Reshaping a nanobody against a bacterial acyltransferase

The target is an acyltransferase from Bacillota, possibly just one domain of it: MLYRNTGLYLDSNQAVIEIGDHTFLNRRSEILCKQNVRIGSHCAISWDVTITDTDYHELEGTETTSPVVIGDHVWIGCRATILKGVTIGPGAVVAAGAVVSKDVPARTLVAGVPAKPIRDNVIWSL

The starting nanobody, numbered sequentially along its chain: QVQLVESGGGLVQAGGSLRLSCAASGATSSIGNMTWFRQAPGKEREFVAAVRLDEGDTTYLPSVKGRFTISRDNAKNTVYLQMSSLKPEDTAVYYCGGVPPLSIATEGNVVYWGQGTQVTVSS

Predicted starting complex, target first:
Amino acid sequence: MLYRNTGLYLDSNQAVIEIGDHTFLNRRSEILCKQNVRIGSHCAISWDVTITDTDYHELEGTETTSPVVIGDHVWIGCRATILKGVTIGPGAVVAAGAVVSKDVPARTLVAGVPAKPIRDNVIWSL
Amino acid sequence: QVQLVESGGGLVQAGGSLRLSCAASGATSSIGNMTWFRQAPGKEREFVAAVRLDEGDTTYLPSVKGRFTISRDNAKNTVYLQMSSLKPEDTAVYYCGGVPPLSIATEGNVVYWGQGTQVTVSS
Repeated sequence: MLYRNTGLYLDSNQAVIEIGDHTFLNRRSEILCKQNVRIGSHCAISWDVTITDTDYHELEGTETTSPVVIGDHVWIGCRATILKGVTIGPGAVVAAGAVVSKDVPARTLVAGVPAKPIRDNVIWSL
Repeated sequence: QVQLVESGGGLVQAGGSLRLSCAASGATSSIGNMTWFRQAPGKEREFVAAVRLDEGDTTYLPSVKGRFTISRDNAKNTVYLQMSSLKPEDTAVYYCGGVPPLSIATEGNVVYWGQGTQVTVSS
């Protein structure tokens, strides 16, 4: 389900966005994809979330684009940002406002800027 | 409103087994996860186990993993805690808690509490 003012941006001929069943993106959330963004099933993507697989500009010789993979049953809190190359394991929770620049293990709560693990073995439901 | 009623507490010898029940009534769709907590005298309440009511995934306090099993019967709006290989350290008041959807199953996120049921494990 895509809510009001959501944006799926395919910024190259090779770009692919995949979203699993029963996943929703709430109001004003965006996916900025130059290569590949995959989101699993039964995810809760809150409002004003940004998911991007690219920096769009070269920064200090680093890779500008790298795929984002989000597993099943992931909860991304409002105003969170998911940056290039991040893999988020199933059942994880990204706290509101977090900026995720590193992988998040399964069933892990991360928070902050930059996001860091707060709690493991979390359980939540829709 | 949701009401949670625990039952099944009692006195049992060490090494024994006991099954706790938590029956939910009222607006039960407002609960996403059911939890068990316990509080021993003079100690803070601690998480014991939780189960997702939608898909049945579980998590456990490490010291009870392998001895306790949380399960659900959604048709009866009831959650169980099967306790085996009981130790005197398991003596506590056990509380059932309801955590709403889009909340992590932690003590601070419990919005519906049962009255508690006493479990006493004698040596």

All structures and binding effects here are computed, not measured, and may be mistaken.

The first candidate makes the replacement Ile104→Leu in the nanobody's CDR3 loop, where isoleucine rests against the target's Val93, Leu109 and Val122. The variant shows poorer predicted binding. Leucine keeps only the Val122 contact, so moving the side chain's branch point probably loosens its fit on this hydrophobic patch. The starting design remains the current lead.

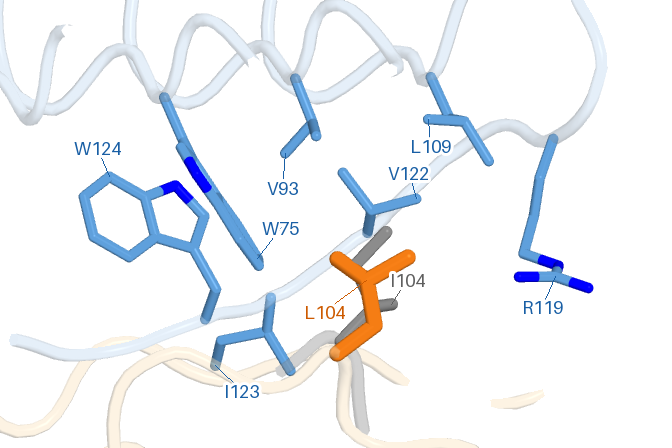
Ile104→Leu near target Val93, Leu109 and Val122, with the old side chain gray, the new one orange and the target's residues blue. Each close-up shows one of several predicted models, with close polar atoms joined by dashes; the description keeps to bonds found in a majority of the models.

Next is Asn33→Leu in CDR1, where asparagine lies against the target's Trp124. The predicted outcome is an improvement. Leucine touches target Ile123 and Ser125 as well, and a nonpolar side chain likely suits the isoleucine and tryptophan better than a polar amide does. This becomes the current lead.

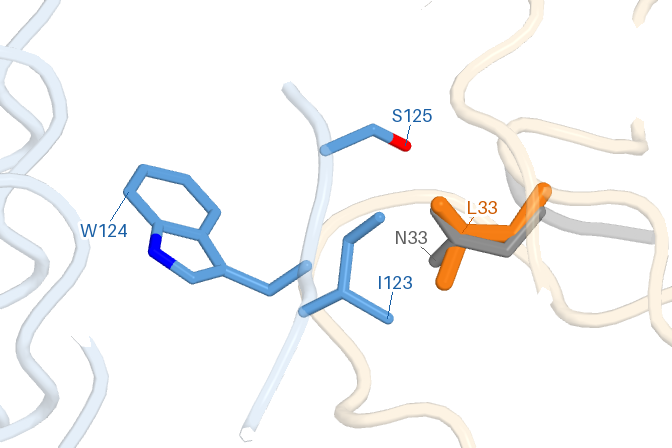
Asn33→Leu beside target Ile123, Trp124 and Ser125.

Ser103→Asp alters a CDR3 serine that only grazes target Trp75 and residues 123 to 125. Next to the current lead, the variant is predicted to bind far worse, and it is dropped. No reliable bound arrangement emerges, so there are no contacts to interpret, though a charge may be costly so near two tryptophans.

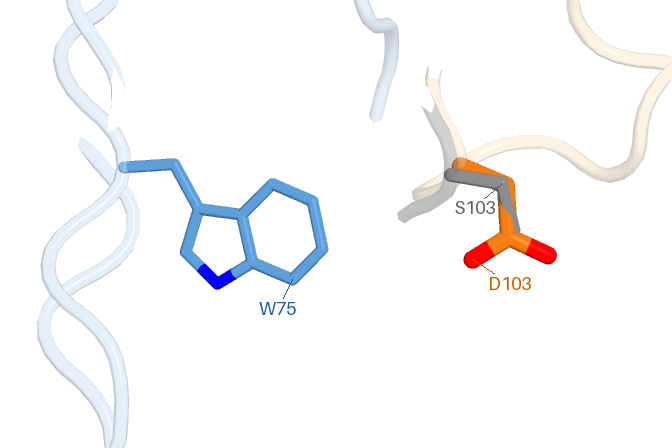
Ser103→Asp near target Trp75, with the variant laid onto the earlier design's pose.

Asp54→Glu and Thr59→Ala come together in CDR2. The aspartate brushes target Ser125 and Leu126, while the threonine sits against target Ile123. Predicted binding is judged about equivalent, and the current lead stands. Glutamate finds no lasting partner, and alanine still reaches Ile123. The nanobody gains a hydrogen bond from Arg52 to the target's Trp124 backbone and loses one from Gly32 to Ser125, perhaps an even trade.

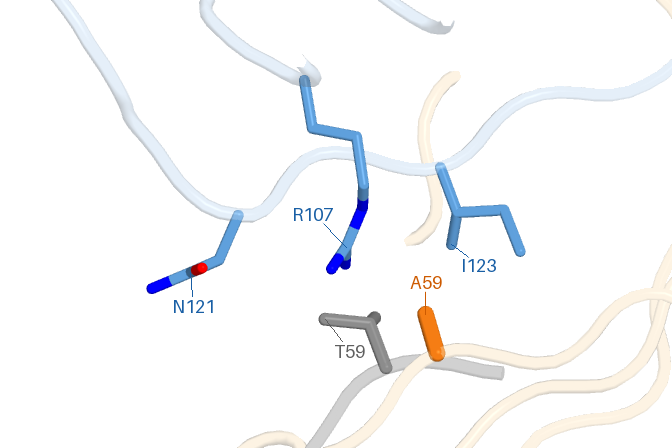
Thr59→Ala with target Arg107, Asn121 and Ile123.

The next candidate pairs Arg52→Ser with Leu102→Met. The CDR2 arginine hydrogen-bonds to target His73 and touches Ile123. The CDR3 leucine meets target Trp75 and Trp124 and shares a backbone hydrogen bond with Ser125. The variant shows better predicted binding and becomes the current lead.

Methionine preserves those contacts and adds target Ala44 and Leu126, plausibly because its flexible, unbranched chain reaches farther. Serine gives up His73, while the nanobody's Asp54 now hydrogen-bonds to Ser125 and the Leu126 backbone, and its Ile104 loses Val93 and Leu109. Either replacement could account for the gain.

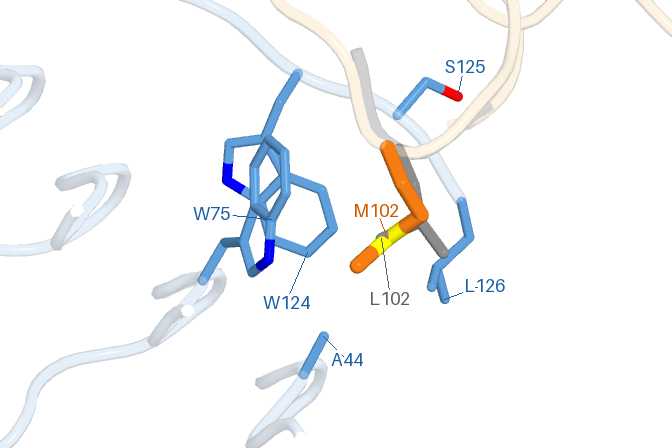
Leu102→Met among target Ala44, Trp75, Trp124, Ser125 and Leu126.

Thr58→Ile and Ser103→Gly follow. The CDR2 threonine hydrogen-bonds through its backbone to target Arg107, and the serine lightly touches the stretch around target Trp124. The computed outcome is essentially no change, so neither is kept. Contacts at both positions persist, which makes sense: a backbone bond can survive a new side chain, and serine had little to lose.

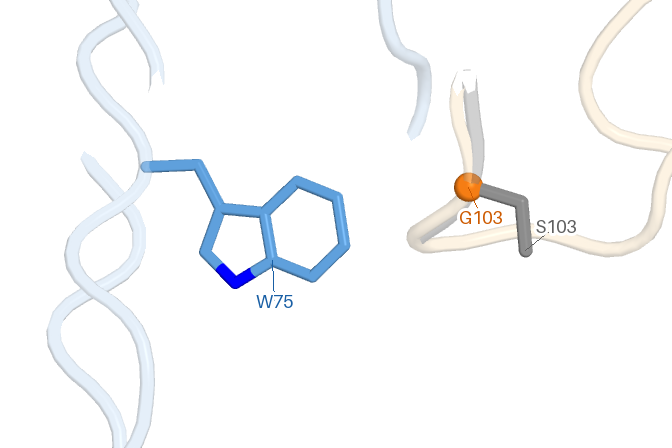
Ser103→Gly beside target Trp75.

Asp54→Thr and Met102→Asn alter the aspartate bonded to target Ser125 and Leu126, and the methionine nestled against Ala44, Trp75, Trp124 and Leu126. Compared with the current lead, this candidate is predicted to bind much worse and is set aside. Threonine loses both hydrogen bonds. Asparagine retains the backbone bond and Leu126, but leaves Ala44 and both tryptophans. The lost nonpolar packing is a likely cause, though the two effects cannot be separated.

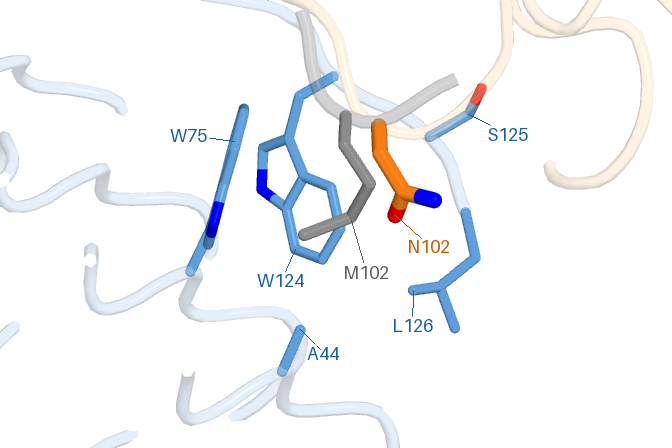
Met102→Asn with target Ala44, Trp75, Trp124 and Leu126.

Met102→Gly and Ile104→Tyr change that same methionine and the isoleucine now touching target Val122. Predicted binding is judged far worse, and the current lead holds. Tyrosine spans target Leu109, Val122 and Trp124, and CDR3 gains backbone hydrogen bonds, but glycine keeps only its backbone link to Ser125. The nanobody also loses Asp54's bond to Ser125 and Pro101's contact with Leu126. The extra contacts may be unable to make up for an empty space beside the tryptophans.

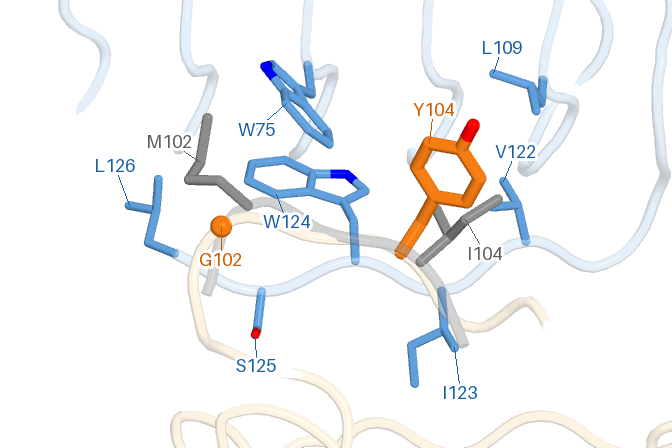
Ile104→Tyr and Met102→Gly with target Trp75, Leu109, Val122 and Trp124.

Another candidate combines Leu53→Pro, Thr59→Gly and Pro101→Tyr. The leucine skims target Ser125, the threonine touches Ile123 and hydrogen-bonds to the Asn121 backbone, and the CDR3 proline rests on Leu126. The variant shows poorer predicted binding and is not kept. Pro53 settles against Ser125 and Tyr101 still meets Leu126, but Gly59 hardly touches the target. The nanobody's Asp54 loses its hydrogen bonds, while Asp57 gains a salt bridge to target Arg107. A rearranged CDR2 could explain the decline, though no replacement is tested alone.

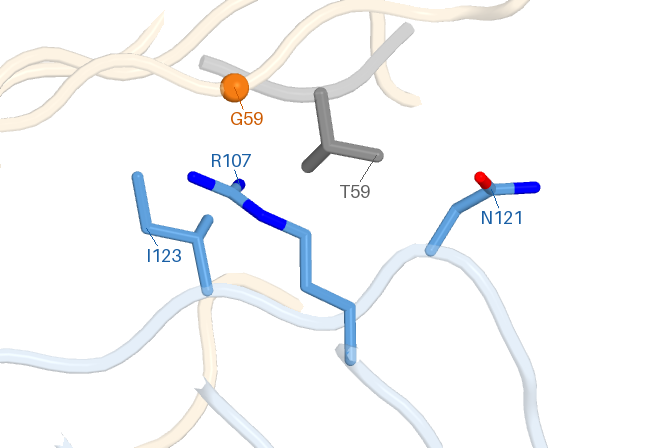
Thr59→Gly near target Arg107, Asn121 and Ile123.

Asp54→Asn, Ile104→Leu and Thr106→Asp are next. The aspartate bonds to target Ser125 and Leu126, the isoleucine touches Val122, and the CDR3 threonine just reaches Arg119. The predicted result is an improvement, and all three enter the current lead.

Asp106 forms a salt bridge with the positively charged Arg119. Asn54 makes only faint contact, but its neighbor Glu55 takes over hydrogen bonding to Ser125. Leu104 sits loosely over the hydrophobic patch. Because Ile104→Leu alone was unfavorable in the starting design, the salt bridge is an appealing explanation, but it is not isolated here.

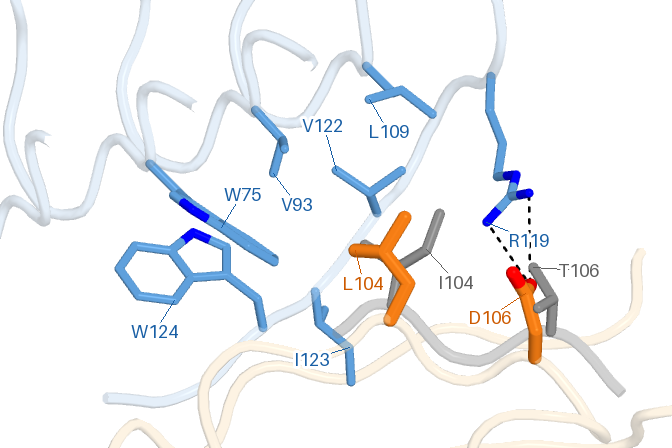
Ile104→Leu and Thr106→Asp with target Val93, Leu109, Arg119 and Val122.

Leu33→Asn restores the original residue where leucine contacts target Ile123 and Trp124. Next to the current lead, it is predicted to bind far worse and is discarded. Asparagine holds Ile123 but loses Trp124. Despite small contact gains elsewhere, this reinforces the inference that the site prefers a nonpolar partner.

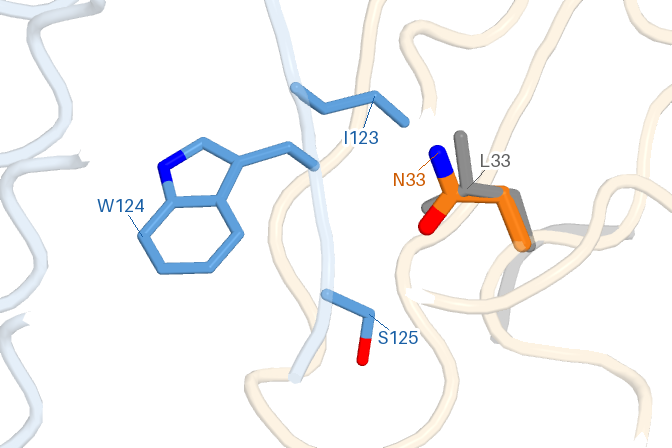
Leu33→Asn against target Ile123, Trp124 and Ser125.

Leu33→Asn now accompanies Met102→Gly, changing two side chains that both lean on target Trp124. Predicted binding is judged much poorer, leaving the current lead in place. The complex has no trustworthy modelled arrangement. Removing both hydrophobic contacts may leave too little anchorage, but the asparagine alone was already very costly, so glycine's share is unknown.

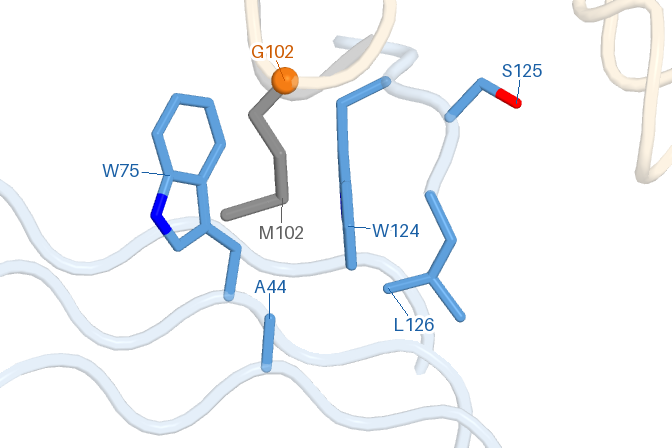
Met102→Gly near target Ala44, Trp75 and Trp124, with the variant laid onto the earlier design's pose.

Val51→Ile and Leu104→Ala involve two light contacts: the CDR2 valine with target Ile123, and the leucine with a surface including Trp75, Val93 and Leu109. The variant shows far poorer predicted binding and is passed over. Ile51 behaves much like valine, while Ala104 only grazes Ile123. Loose coverage by leucine may matter, although such faint contacts do not fully explain so large a drop.

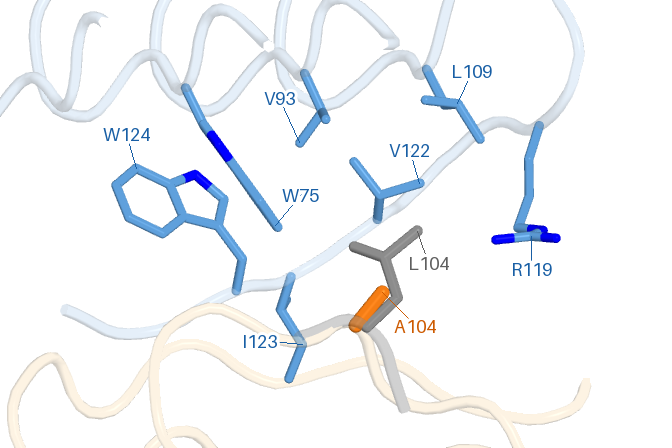
Leu104→Ala with target Trp75, Val93, Leu109 and Ile123.

Leu33→Phe puts an aromatic ring where leucine meets target Ile123 and Trp124. The predicted outcome is a large loss, so leucine stays. Phenylalanine makes only glancing contact with those residues and Ser125. Being hydrophobic is apparently insufficient, and the rigid ring probably fits this space badly.

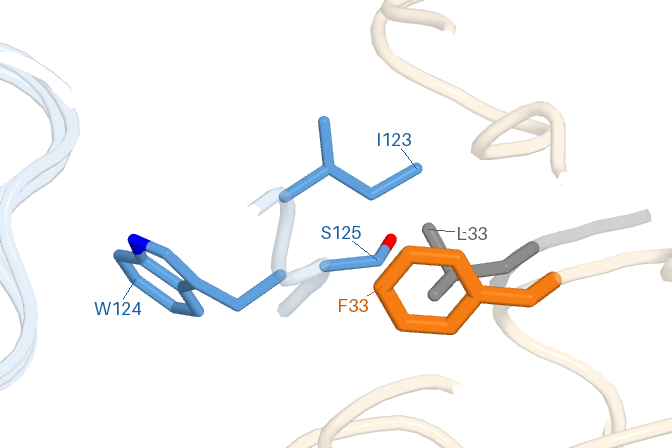
Leu33→Phe beside target Ile123, Trp124 and Ser125.

Glu55→Leu comes with Pro101→Thr. The CDR2 glutamate touches target His73 and hydrogen-bonds to Ser125, and the proline lies against Leu126. Compared with the current lead, the variant is predicted to bind worse and is not adopted. Leucine contacts target His42 and His73, but its side chain cannot hydrogen-bond to Ser125. Threonine still touches Leu126. The missing bond, or the loss of proline's rigidity, could be responsible.

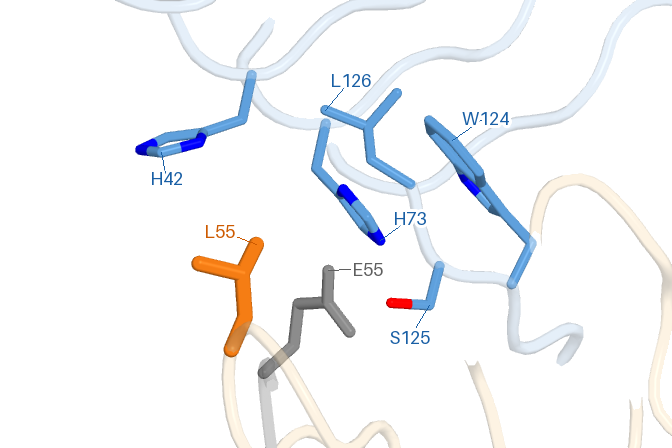
Glu55→Leu with target His42, His73 and Ser125.

The best design overall carries Asn33→Leu, Arg52→Ser, Asp54→Asn, Leu102→Met, Ile104→Leu and Thr106→Asp. It is predicted to bind far better than the starting nanobody, with a confidently modelled interface.

Its sequence is: QVQLVESGGGLVQAGGSLRLSCAASGATSSIGLMTWFRQAPGKEREFVAAVSLNEGDTTYLPSVKGRFTISRDNAKNTVYLQMSSLKPEDTAVYYCGGVPPMSLADEGNVVYWGQGTQVTVSS

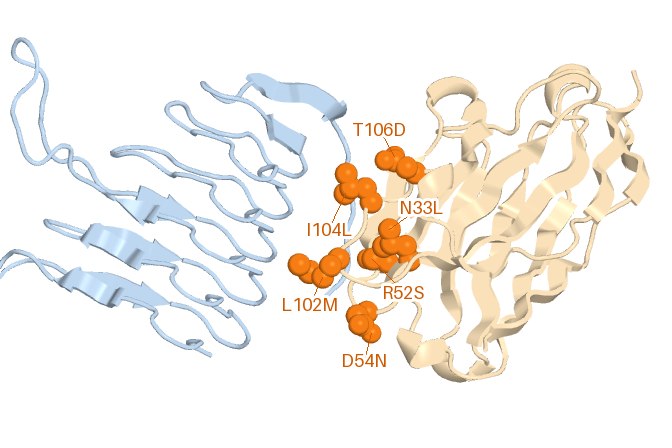
The whole final complex, with the target pale blue, the nanobody pale orange and side chains that differ from the start as orange spheres.

The predictions favor a binder that grips the target's C-terminal stretch, Ile123 to Leu126, with well-fitted nonpolar side chains. Leucine at nanobody position 33 has the clearest support, outperforming both asparagine and phenylalanine. Methionine at 102 covers target Ala44, Trp75 and Trp124 while its backbone pairs with Ser125, and Pro101 meets Leu126. Position 104 appears to need some hydrophobic bulk.

Around that core, the favored design places Asp106 opposite target Arg119, uses Glu55 to hydrogen-bond to Ser125, and links Thr58 and Thr59 to target Arg107 and Asn121. These preferences, like those at 101 and 102, are less certain because they were never tested singly. The predictions argue against aspartate at 103, and against combinations that put asparagine or glycine at 102 or alanine at 104.